The target is a DUF1059 domain-containing protein from the Parcubacteria group.

Target sequence: MDKYSMTCSCGDVVSVDAGSQEEAVSKMKEMWTTEMIAQHFAEKHPGQEVITKEQCDAMIDQELKKEEAPSTDSGM

Starting nanobody binder, numbered sequentially along the chain: DVQLQASGGGSVQAGGSLRLSCVASQNILRFLSLGWYRQVPGSQRERVALIHNEVTSRAGSVEGRFTISRDNAKNSIYLQMNNLKPEDSAVYYCRATSYLAYWGQGTQVTVSS

Backbone model:
């Protein structure tokens, strides 16, 4: 299991654990239903036009990234 | 008919930790989403963290410091708050959503510098 995340322009970080990029994308798209998108925009993007499910899914495809382990070298 | 009981608040010095708990009167698996919100007097409630299925989210201001979790056997959700700052002082509310939103009673968190 690896952690996958994306950061919204509002600053919120959204994360999921998955065994692959494909699984992470699937889980994230399942969470972002039309209702959840609307709730998020109402709460975190007041005054902005709510994006469509299609737009949200495209953003997930483009932005969701596996979190890399931070460098552990002694010079951190 | 859904009741949520929030607890675990208190006073702590900056840098400290608290764990908030919220116990539901019904099976939490029936809810679409579960989350924690906070409010200071004179402001609207602010979403702090949300859990929906296996996906979690949290406000950028608490990233790396707060973790939402759930324990289905205890019908509970939690907010682990680490490295607390004075600006985290607020009344914290849990919320559960299906077609209706259900709110817990608030629990006060006070962080002194």
């Amino acid at each position: 299991m690896d952690k996958y995340s994306m950061t919204c322009s509002c600053g919120d970080v959204v994360s999921v654990d998955a065994g692959s990029q494909e699984e992470a994308v699937s889980k994230m798209k399942e969470m972002w239903t039309t209702e959840m998108i609307a709730q998020h925009f109402a709460e975190k993007h007041p005054g902005q036009e709510v994006i469509t499910k299609e737009q949200c899914d495209a953003m997930i495809d483009q932005e969701l990234k596996k979190e890399e382990a931070p460098s552990t070298d002694s010079g951190m | 008919d859904v009741q949520l009981q929030a607890s675990g608040g208190g006073s702590v010095q900056a840098g400290g930790s608290l764990r908030l708990s919220c116990v539901a009167s019904q099976n939490i698996l029936r809810f679409l989403s579960l989350g924690w919100y906070r409010q200071v007097p004179g402001s609207q409630r602010e979403r702090v963290a949300l859990i929906h299925n296996e996906v979690t989210s949290r406000a950028g201001s608490v990233e790396g410091r707060f973790t939402i979790s759930r324990d289905n056997a205890k019908n509970s959700i939690y907010l682990q708050m680490n490295n607390l700052k004075p600006e985290d002082s607020a009344v914290y509310y849990c919320r559960a959503t299906s077609y209706l939103a259900y709110w817990g009673q608030g629990t006060q968190v006070t962080v002194s510098s």

All structures and effects described here are computed predictions, and none rests on measurement.

The first variant carries p.Thr56Pro in CDR2, where the threonine forms a backbone hydrogen bond with target strand residue Ser15. Adding this mutation is predicted to make binding much weaker. No reliable pose emerges. Proline lacks an amide hydrogen and restricts the backbone, so it probably disrupts pairing with the strand.

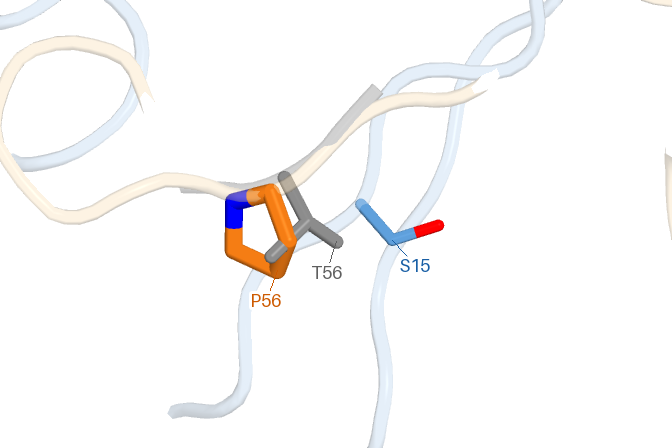
p.Thr56Pro near target Ser15, with the variant laid onto the earlier design's pose (old side chain gray, new one orange, target residues blue). Dashes in these pictures mark polar contacts in a single prediction; the description keeps to bonds found in a majority of the models.

The mutation p.Leu50Met replaces a CDR2 leucine that only grazes target Met36. Its modelled effect is to leave binding essentially as it is. The methionine packs against Met36, and binder Arg47 gains a backbone hydrogen bond to target Lys44. Exchanging these similarly sized hydrophobic residues apparently matters little, and the starting design remains the baseline.

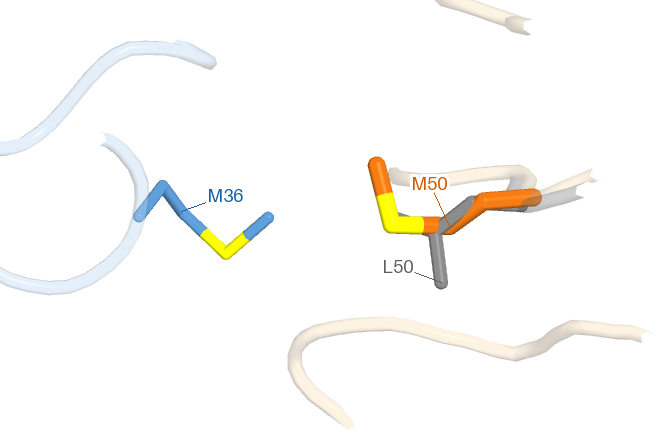
p.Leu50Met beside target Met36.

The next variant combines p.Ser57Met in CDR2 with p.Tyr99Glu in CDR3. Ser57 rests against target Val14, while Tyr99 has no persistent contact. With both introduced, predicted affinity rises, and the variant becomes the baseline. Met57 reaches target Met31 and Trp32 as well as Val14, and binder Arg47 gains the backbone bond to target Lys44. Glu99 stays off the interface. Filling a hydrophobic patch is a plausible explanation, although the two mutations are not separated.

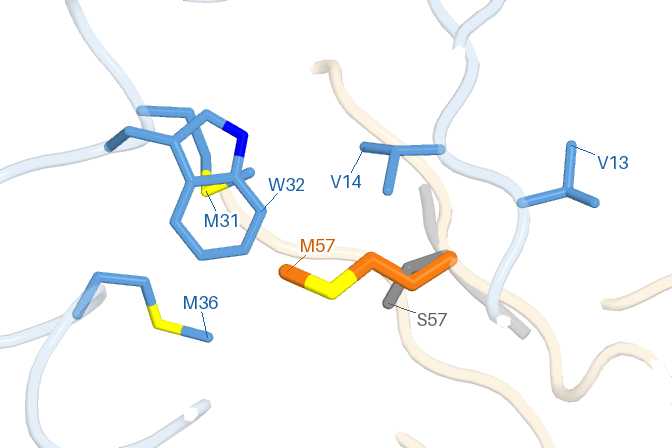
p.Ser57Met with target Val13, Val14, Met31, Trp32 and Met36.

Two CDR2 mutations, p.Leu50Tyr and p.Glu54Ile, alter the leucine at the edge of target Met36 and a glutamate that packs and forms a salt bridge with target Lys27. Provided both are present, the binder's hold is expected to loosen greatly. The complex cannot be modelled with confidence. Isoleucine cannot make the salt bridge, and tyrosine may crowd the interface, but their shares of the loss are unknown.

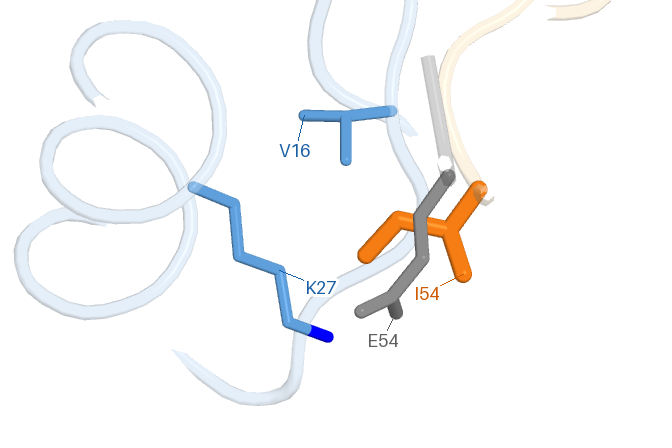
p.Glu54Ile near target Val16 and Lys27.

In CDR2, p.His52Phe replaces a histidine lying against target Met31 and Met36. On the computed evidence, it is a large loss for binding. Phe52 retains only Met31, and binder Met57 loses its own contact with that residue. The larger, nonpolar ring may disturb the neighbouring packing, even though phenylalanine generally pairs well with methionine.

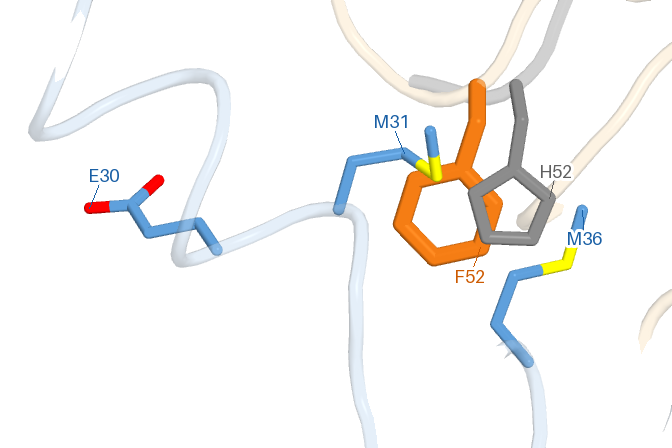
p.His52Phe with target Glu30, Met31 and Met36.

The mutation p.Ser33Tyr falls in CDR1, at a serine with no lasting target contact. Adding it should make modelled binding tighter, and this variant becomes the baseline. The tyrosine packs on target Met31 and Met36 and hydrogen-bonds to the Met31 backbone and to target loop residue Thr33. Its length probably lets it bury a ring while reaching polar partners.

Elsewhere, binder Tyr37 gains a hydrogen bond to target Gln39, and binder Leu50 and Val55 gain packing on target Met36 and Lys27, respectively. Binder His52 leaves Met36, and binder Arg95 loses its salt bridge with target Glu43.

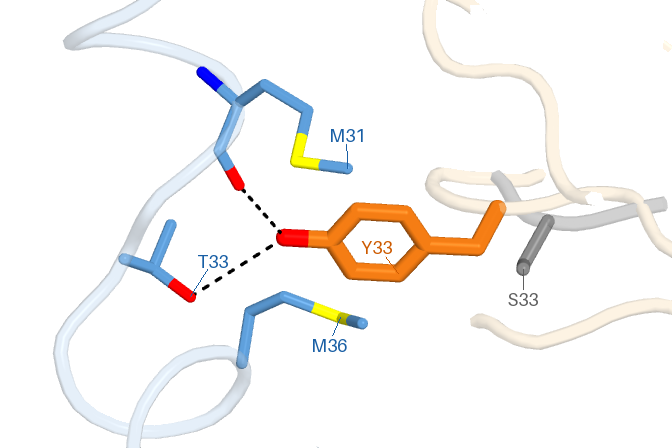
p.Ser33Tyr with target Met31, Thr33 and Met36.

Another variant pairs p.Arg58Tyr in CDR2 with p.Ser98Gln in CDR3. Arg58 packs on target Val13, bonds to it backbone to backbone and hydrogen-bonds to target Ser15, but lies near the like-charged target Lys3. Ser98 makes no regular contact. The pair's predicted effect is to strengthen binding, and both mutations join the baseline. Tyr58 keeps only the backbone bond, and Gln98 remains out of contact. Relief of repulsion from Lys3 may outweigh the lost contacts, though neither mutation is tested alone.

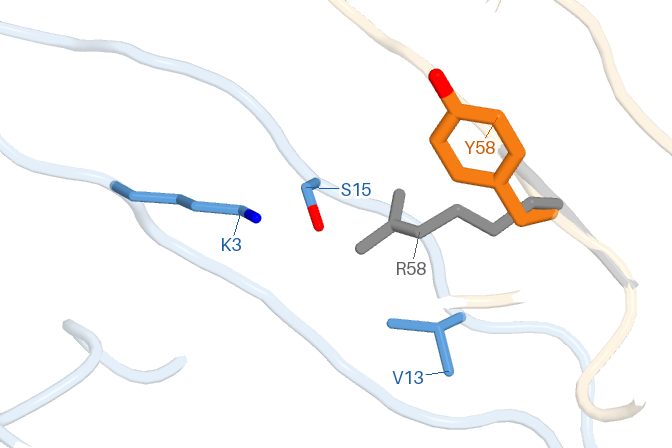
p.Arg58Tyr with target Lys3, Val13 and Ser15.

The mutations p.Tyr33Phe and p.Val55Thr affect the tyrosine that engages target Met31, Thr33 and Met36, and a CDR2 valine nestled among target Val16, Lys27, Met28 and Met31. With these introduced, computed affinity falls sharply. Phe33 keeps only Met36, and Thr55 only Met28 and Met31. Binder Glu54 stops packing on target Lys27, although binder Arg95 regains its bridge to target Glu43. Removing a bonded hydroxyl and placing another in largely hydrophobic surroundings could both be costly.

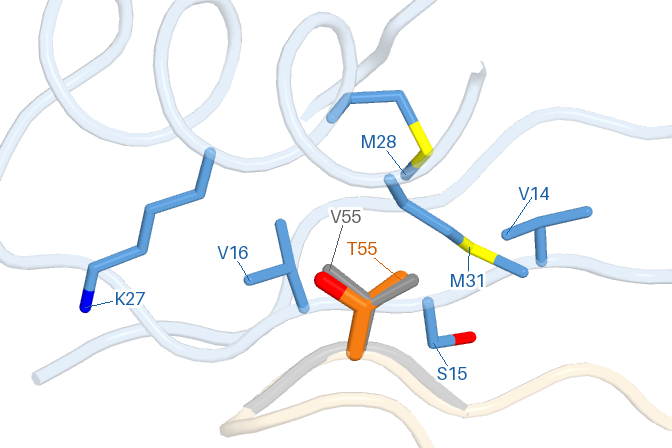
p.Val55Thr with target Val16, Lys27, Met28 and Met31.

The pair p.Met57Phe and p.Arg95Leu replaces the methionine now lying against target Asp12, Val14, Met31 and Trp32, and a CDR3 arginine that merely brushes target Gln39 and Glu43. With both present, the predicted hold loosens markedly. Phe57 contacts only Asp12 and Val14, and Leu95 has no stable partner. Binder Tyr33 loses its Met31 packing and its bond to target Thr33, and binder Tyr37 its bond to Glu43. New hydrogen bonds from binder Arg47 to Gln39 and binder Gly60 to Asp12 do not appear to compensate. A rigid ring may fit position 57 less well than a flexible chain, though Leu95 could contribute.

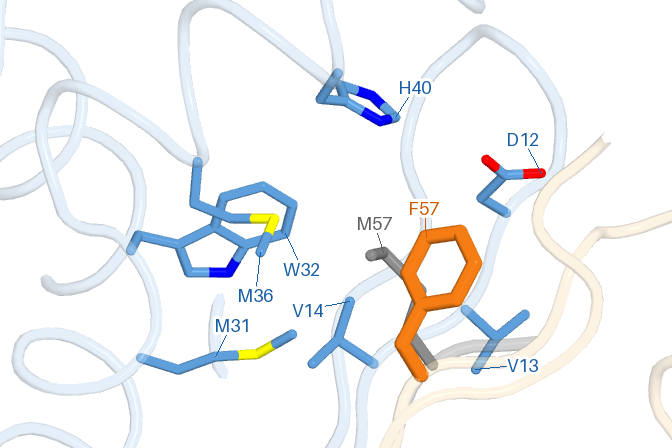
p.Met57Phe with target Asp12, Val14, Met31 and Trp32.

The mutation p.Ala59Phe enlarges a CDR2 alanine in marginal contact with target Gly11, Asp12 and Lys44. In the models, it is a major loss for binding. Phe59 packs on target Val14, but binder Arg47 loses its salt bridge with Asp12 and its backbone bond to Lys44, and binder Glu54 loses its packing on target Lys27. Changes this widespread suggest that the added bulk shifts the binder.

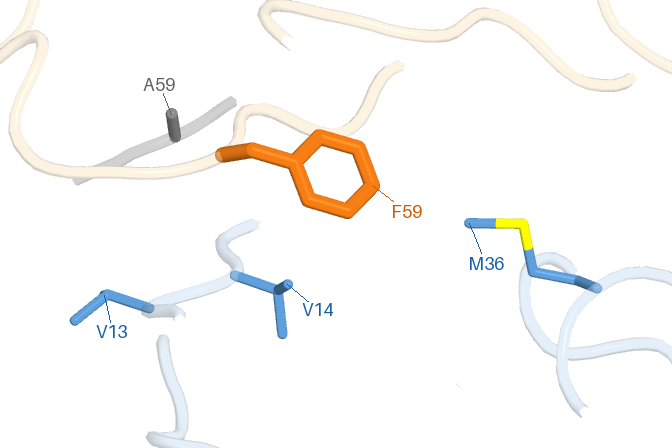
p.Ala59Phe near target Val13, Val14 and Met36, with the old binder laid onto the new pose.

The mutations p.Thr56Ser and p.Tyr58Phe alter residues whose backbones pair with target Ser15 and Val13, respectively. Adding them should make no appreciable difference to predicted binding, so the baseline stands. Both backbone bonds persist, and Ser56 adds another hydrogen bond to Ser15. Neither the threonine methyl nor the tyrosine hydroxyl appears essential.

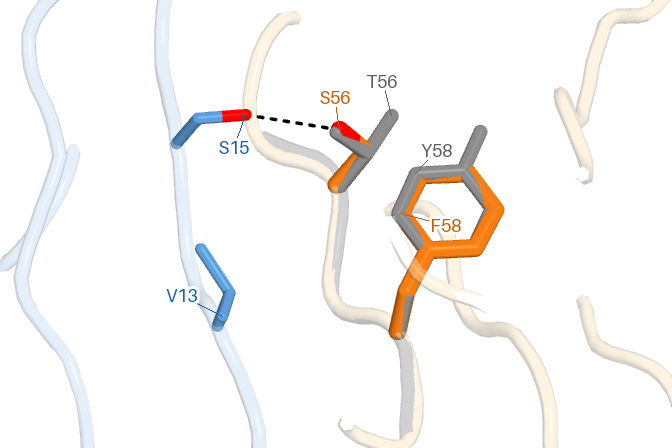
p.Thr56Ser and p.Tyr58Phe with target Val13 and Ser15.

Next, p.Thr56Asn and p.Met57Lys replace the backbone partner of target Ser15 and the methionine contacting target Asp12, Val14, Met31 and Trp32. Their computed effect is to weaken binding substantially. Asn56 preserves the backbone bond. Lys57 loses Met31 but forms a salt bridge with Asp12 and a hydrogen bond to target His40, while binder Arg47 loses its own His40 bond. The lysine may compete with Arg47 and pay a penalty for burying charge, and asparagine may suit an extended backbone less well.

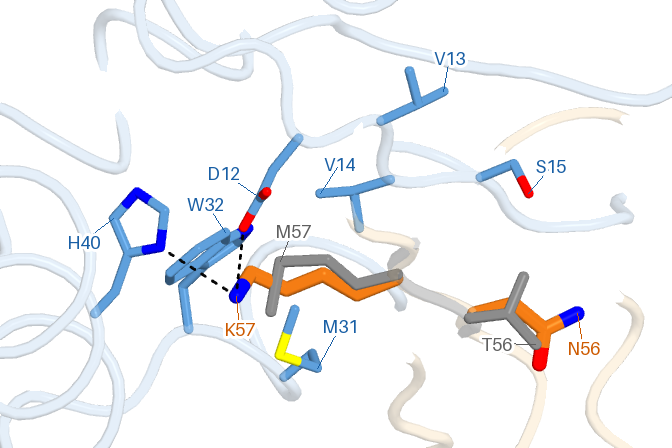
p.Met57Lys and p.Thr56Asn with target Asp12, Val14, Ser15, Trp32 and His40.

A further variant combines p.Glu54Leu, at the salt bridge with target Lys27, and p.Thr56Ser, at the backbone bond with target Ser15. With these introduced, modelled affinity falls. Leu54 still packs on Lys27 but offers no charge, while Ser56 again makes its extra bond to Ser15. Because Ser56 is tolerated alongside Phe58, the missing salt bridge is the likelier cause.

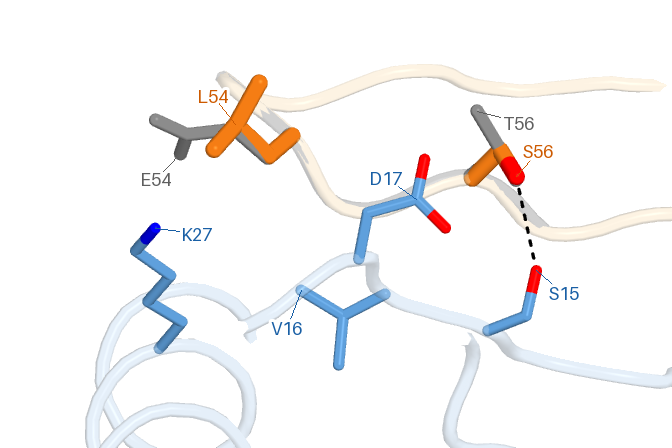
p.Glu54Leu and p.Thr56Ser with target Ser15, Val16, Asp17 and Lys27.

The mutations p.Tyr33Phe and p.Ala59Val change the tyrosine bonded to target Met31 and Thr33, and the alanine skirting target Gly11, Asp12 and Lys44. Provided both are present, the hold is expected to loosen considerably. Phe33 packs on target Met31 and Met36 without either hydrogen bond, Val59 remains in marginal contact, and binder Met57 loses Met31. The poor showing of both Phe33 variants suggests that the hydroxyl matters, although each carries a second mutation.

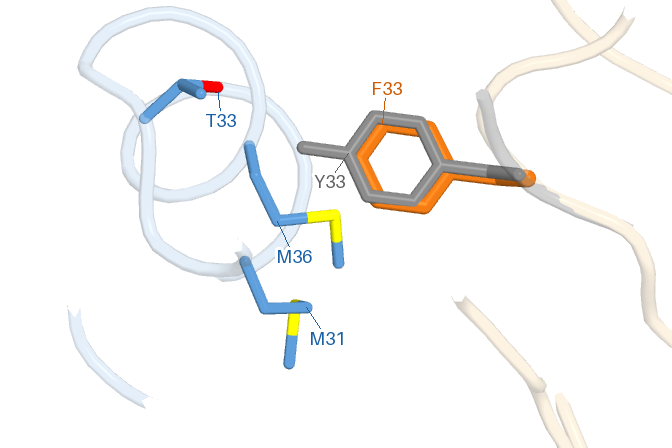
p.Tyr33Phe with target Met31, Thr33 and Met36.

The pair p.Tyr58Pro and p.Arg95Leu replaces the backbone partner of target Val13 and the arginine on the fringe of target Gln39 and Glu43. By prediction, it is a severe loss for binding. No dependable pose is found. As at position 56, proline probably breaks the strand pairing, though Leu95 may add to the effect.

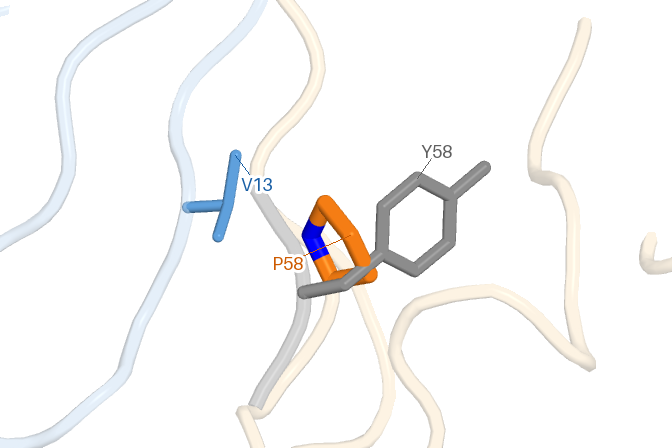
p.Tyr58Pro near target Val13.

The mutations p.Tyr33Glu and p.His52Tyr alter two residues that pack on target Met31, the first also engaging target Thr33 and Met36. Adding them should make computed binding far weaker. Tyr52 keeps Met31, but Glu33 scarcely reaches Met36. Binder Tyr37, Leu50 and Met57 lose packing on target Glu43, Met36 and Met31, respectively. A carboxylate is probably a poor match for the methionine surface, and Tyr52 may crowd it, as suggested for Phe52.

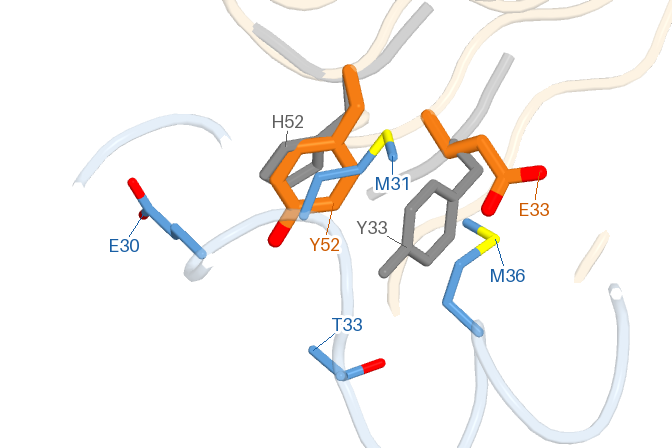
p.Tyr33Glu and p.His52Tyr with target Glu30, Met31, Thr33 and Met36.

In CDR2, p.Leu50Phe and p.Thr56His replace the leucine packed on target Met36 and the threonine paired with target Ser15. Their predicted effect is to weaken binding. His56 keeps the backbone bond, and Phe50 contacts target Met31 as well as Met36. However, binder Tyr33 loses both its packing and its hydrogen bond with Met31, and binder Tyr37 its bond to target Gln39. The new ring at position 50 may displace Tyr33, although it is not tested alone.

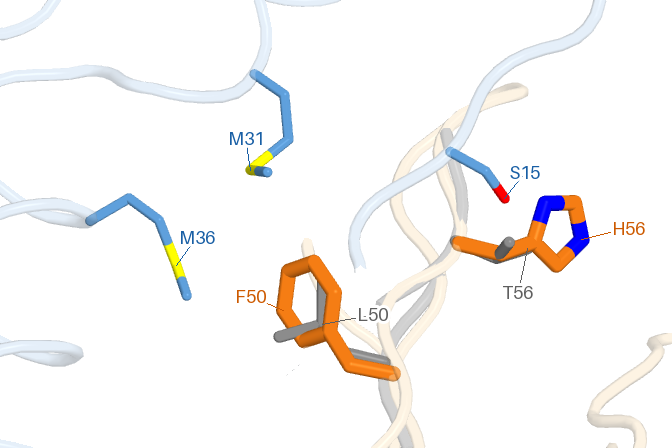
p.Thr56His and p.Leu50Phe with target Ser15, Met31 and Met36.

The mutations p.Thr56Asp and p.Arg95Asn again affect the partner of target Ser15 and the arginine near target Gln39 and Glu43. With both introduced, predicted affinity declines. Asp56 retains the backbone bond, Asn95 makes no sustained contact, and binder Glu54 loses its salt bridge with target Lys27. Both mutations make the binder more negative, which may be unfavorable against an acidic target, but the contacts do not identify which is responsible.

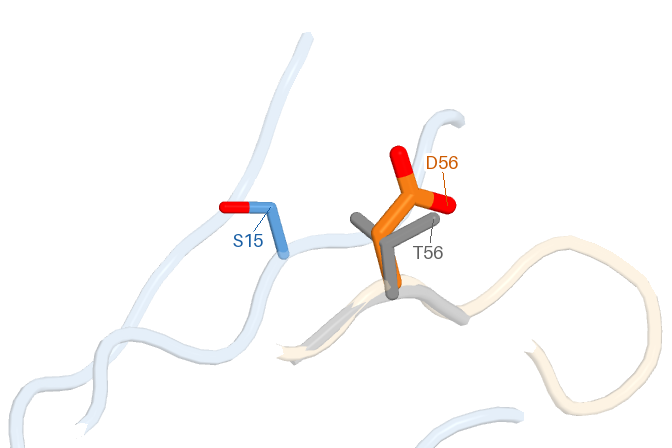
p.Thr56Asp beside target Ser15.

The pair p.His52Lys and p.Met57Ser replaces two residues that contact target Met31, the latter also touching target Asp12, Val14 and Trp32. With both present, the modelled hold loosens. Lys52 packs on target Met31 and Met36, and binder Arg95 regains its bridge to target Glu43, but Ser57 reaches only Val14. Binder Tyr33 loses its Met31 contacts and its bond to target Thr33. Serine probably leaves the hydrophobic patch underfilled, and lysine may intrude on Tyr33.

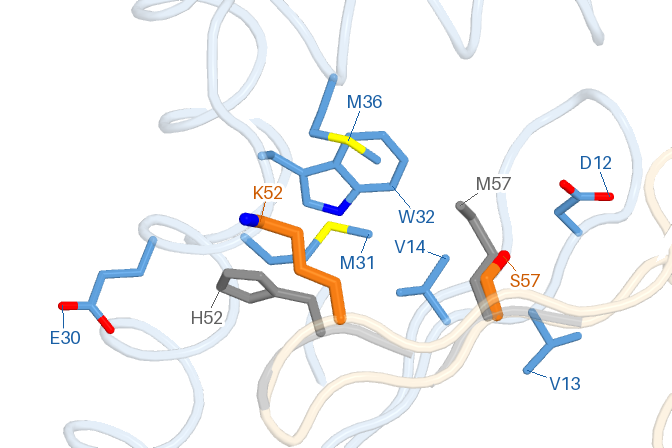
p.Met57Ser and p.His52Lys with target Val14, Met31, Trp32 and Met36.

The best design overall carries p.Ser33Tyr, p.Ser57Met, p.Arg58Tyr, p.Ser98Gln and p.Tyr99Glu. It is predicted to bind far better than the starting design, and its interface is modelled with confidence.

Final sequence: DVQLQASGGGSVQAGGSLRLSCVASQNILRFLYLGWYRQVPGSQRERVALIHNEVTMYAGSVEGRFTISRDNAKNSIYLQMNNLKPEDSAVYYCRATQELAYWGQGTQVTVSS

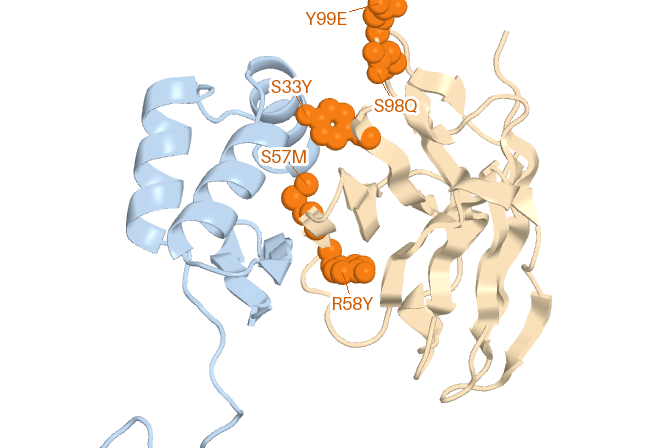
The final complex, with the target pale blue, the binder pale orange and side chains that differ from the start as orange spheres.

The predictions favor a binder that pairs with the target's strand and covers the adjoining methionine-rich surface. The backbones of binder positions 56, 58 and 60 bond to target Ser15, Val13 and Gly11. Threonine or serine suits position 56, and an uncharged aromatic residue suits 58. Proline at either is best avoided, and position 59 appears to prefer small alanine.

Around target Met31 and Met36, the models favor tyrosine at binder position 33, supplying both a ring and a hydroxyl, with flexible methionine at 57 and hydrophobic valine at 55. Histidine at 52 and leucine or methionine at 50 complete the patch. Variants with phenylalanine or tyrosine at 50, 52 or 57, or with a charge at 33, 52 or 57, all score lower, though most carry a second mutation.

At the polar margins, the favored design keeps binder Glu54 against target Lys27, binder Tyr37 bonded to target Gln39 and Glu43, and binder Arg47 engaging target Asp12, His40, Glu43 and Lys44. The last two are framework residues that are never varied, so their value is inferred from contacts alone. Overall, the predictions favor filling unused space without displacing these contacts and keeping positive charge away from target Lys3.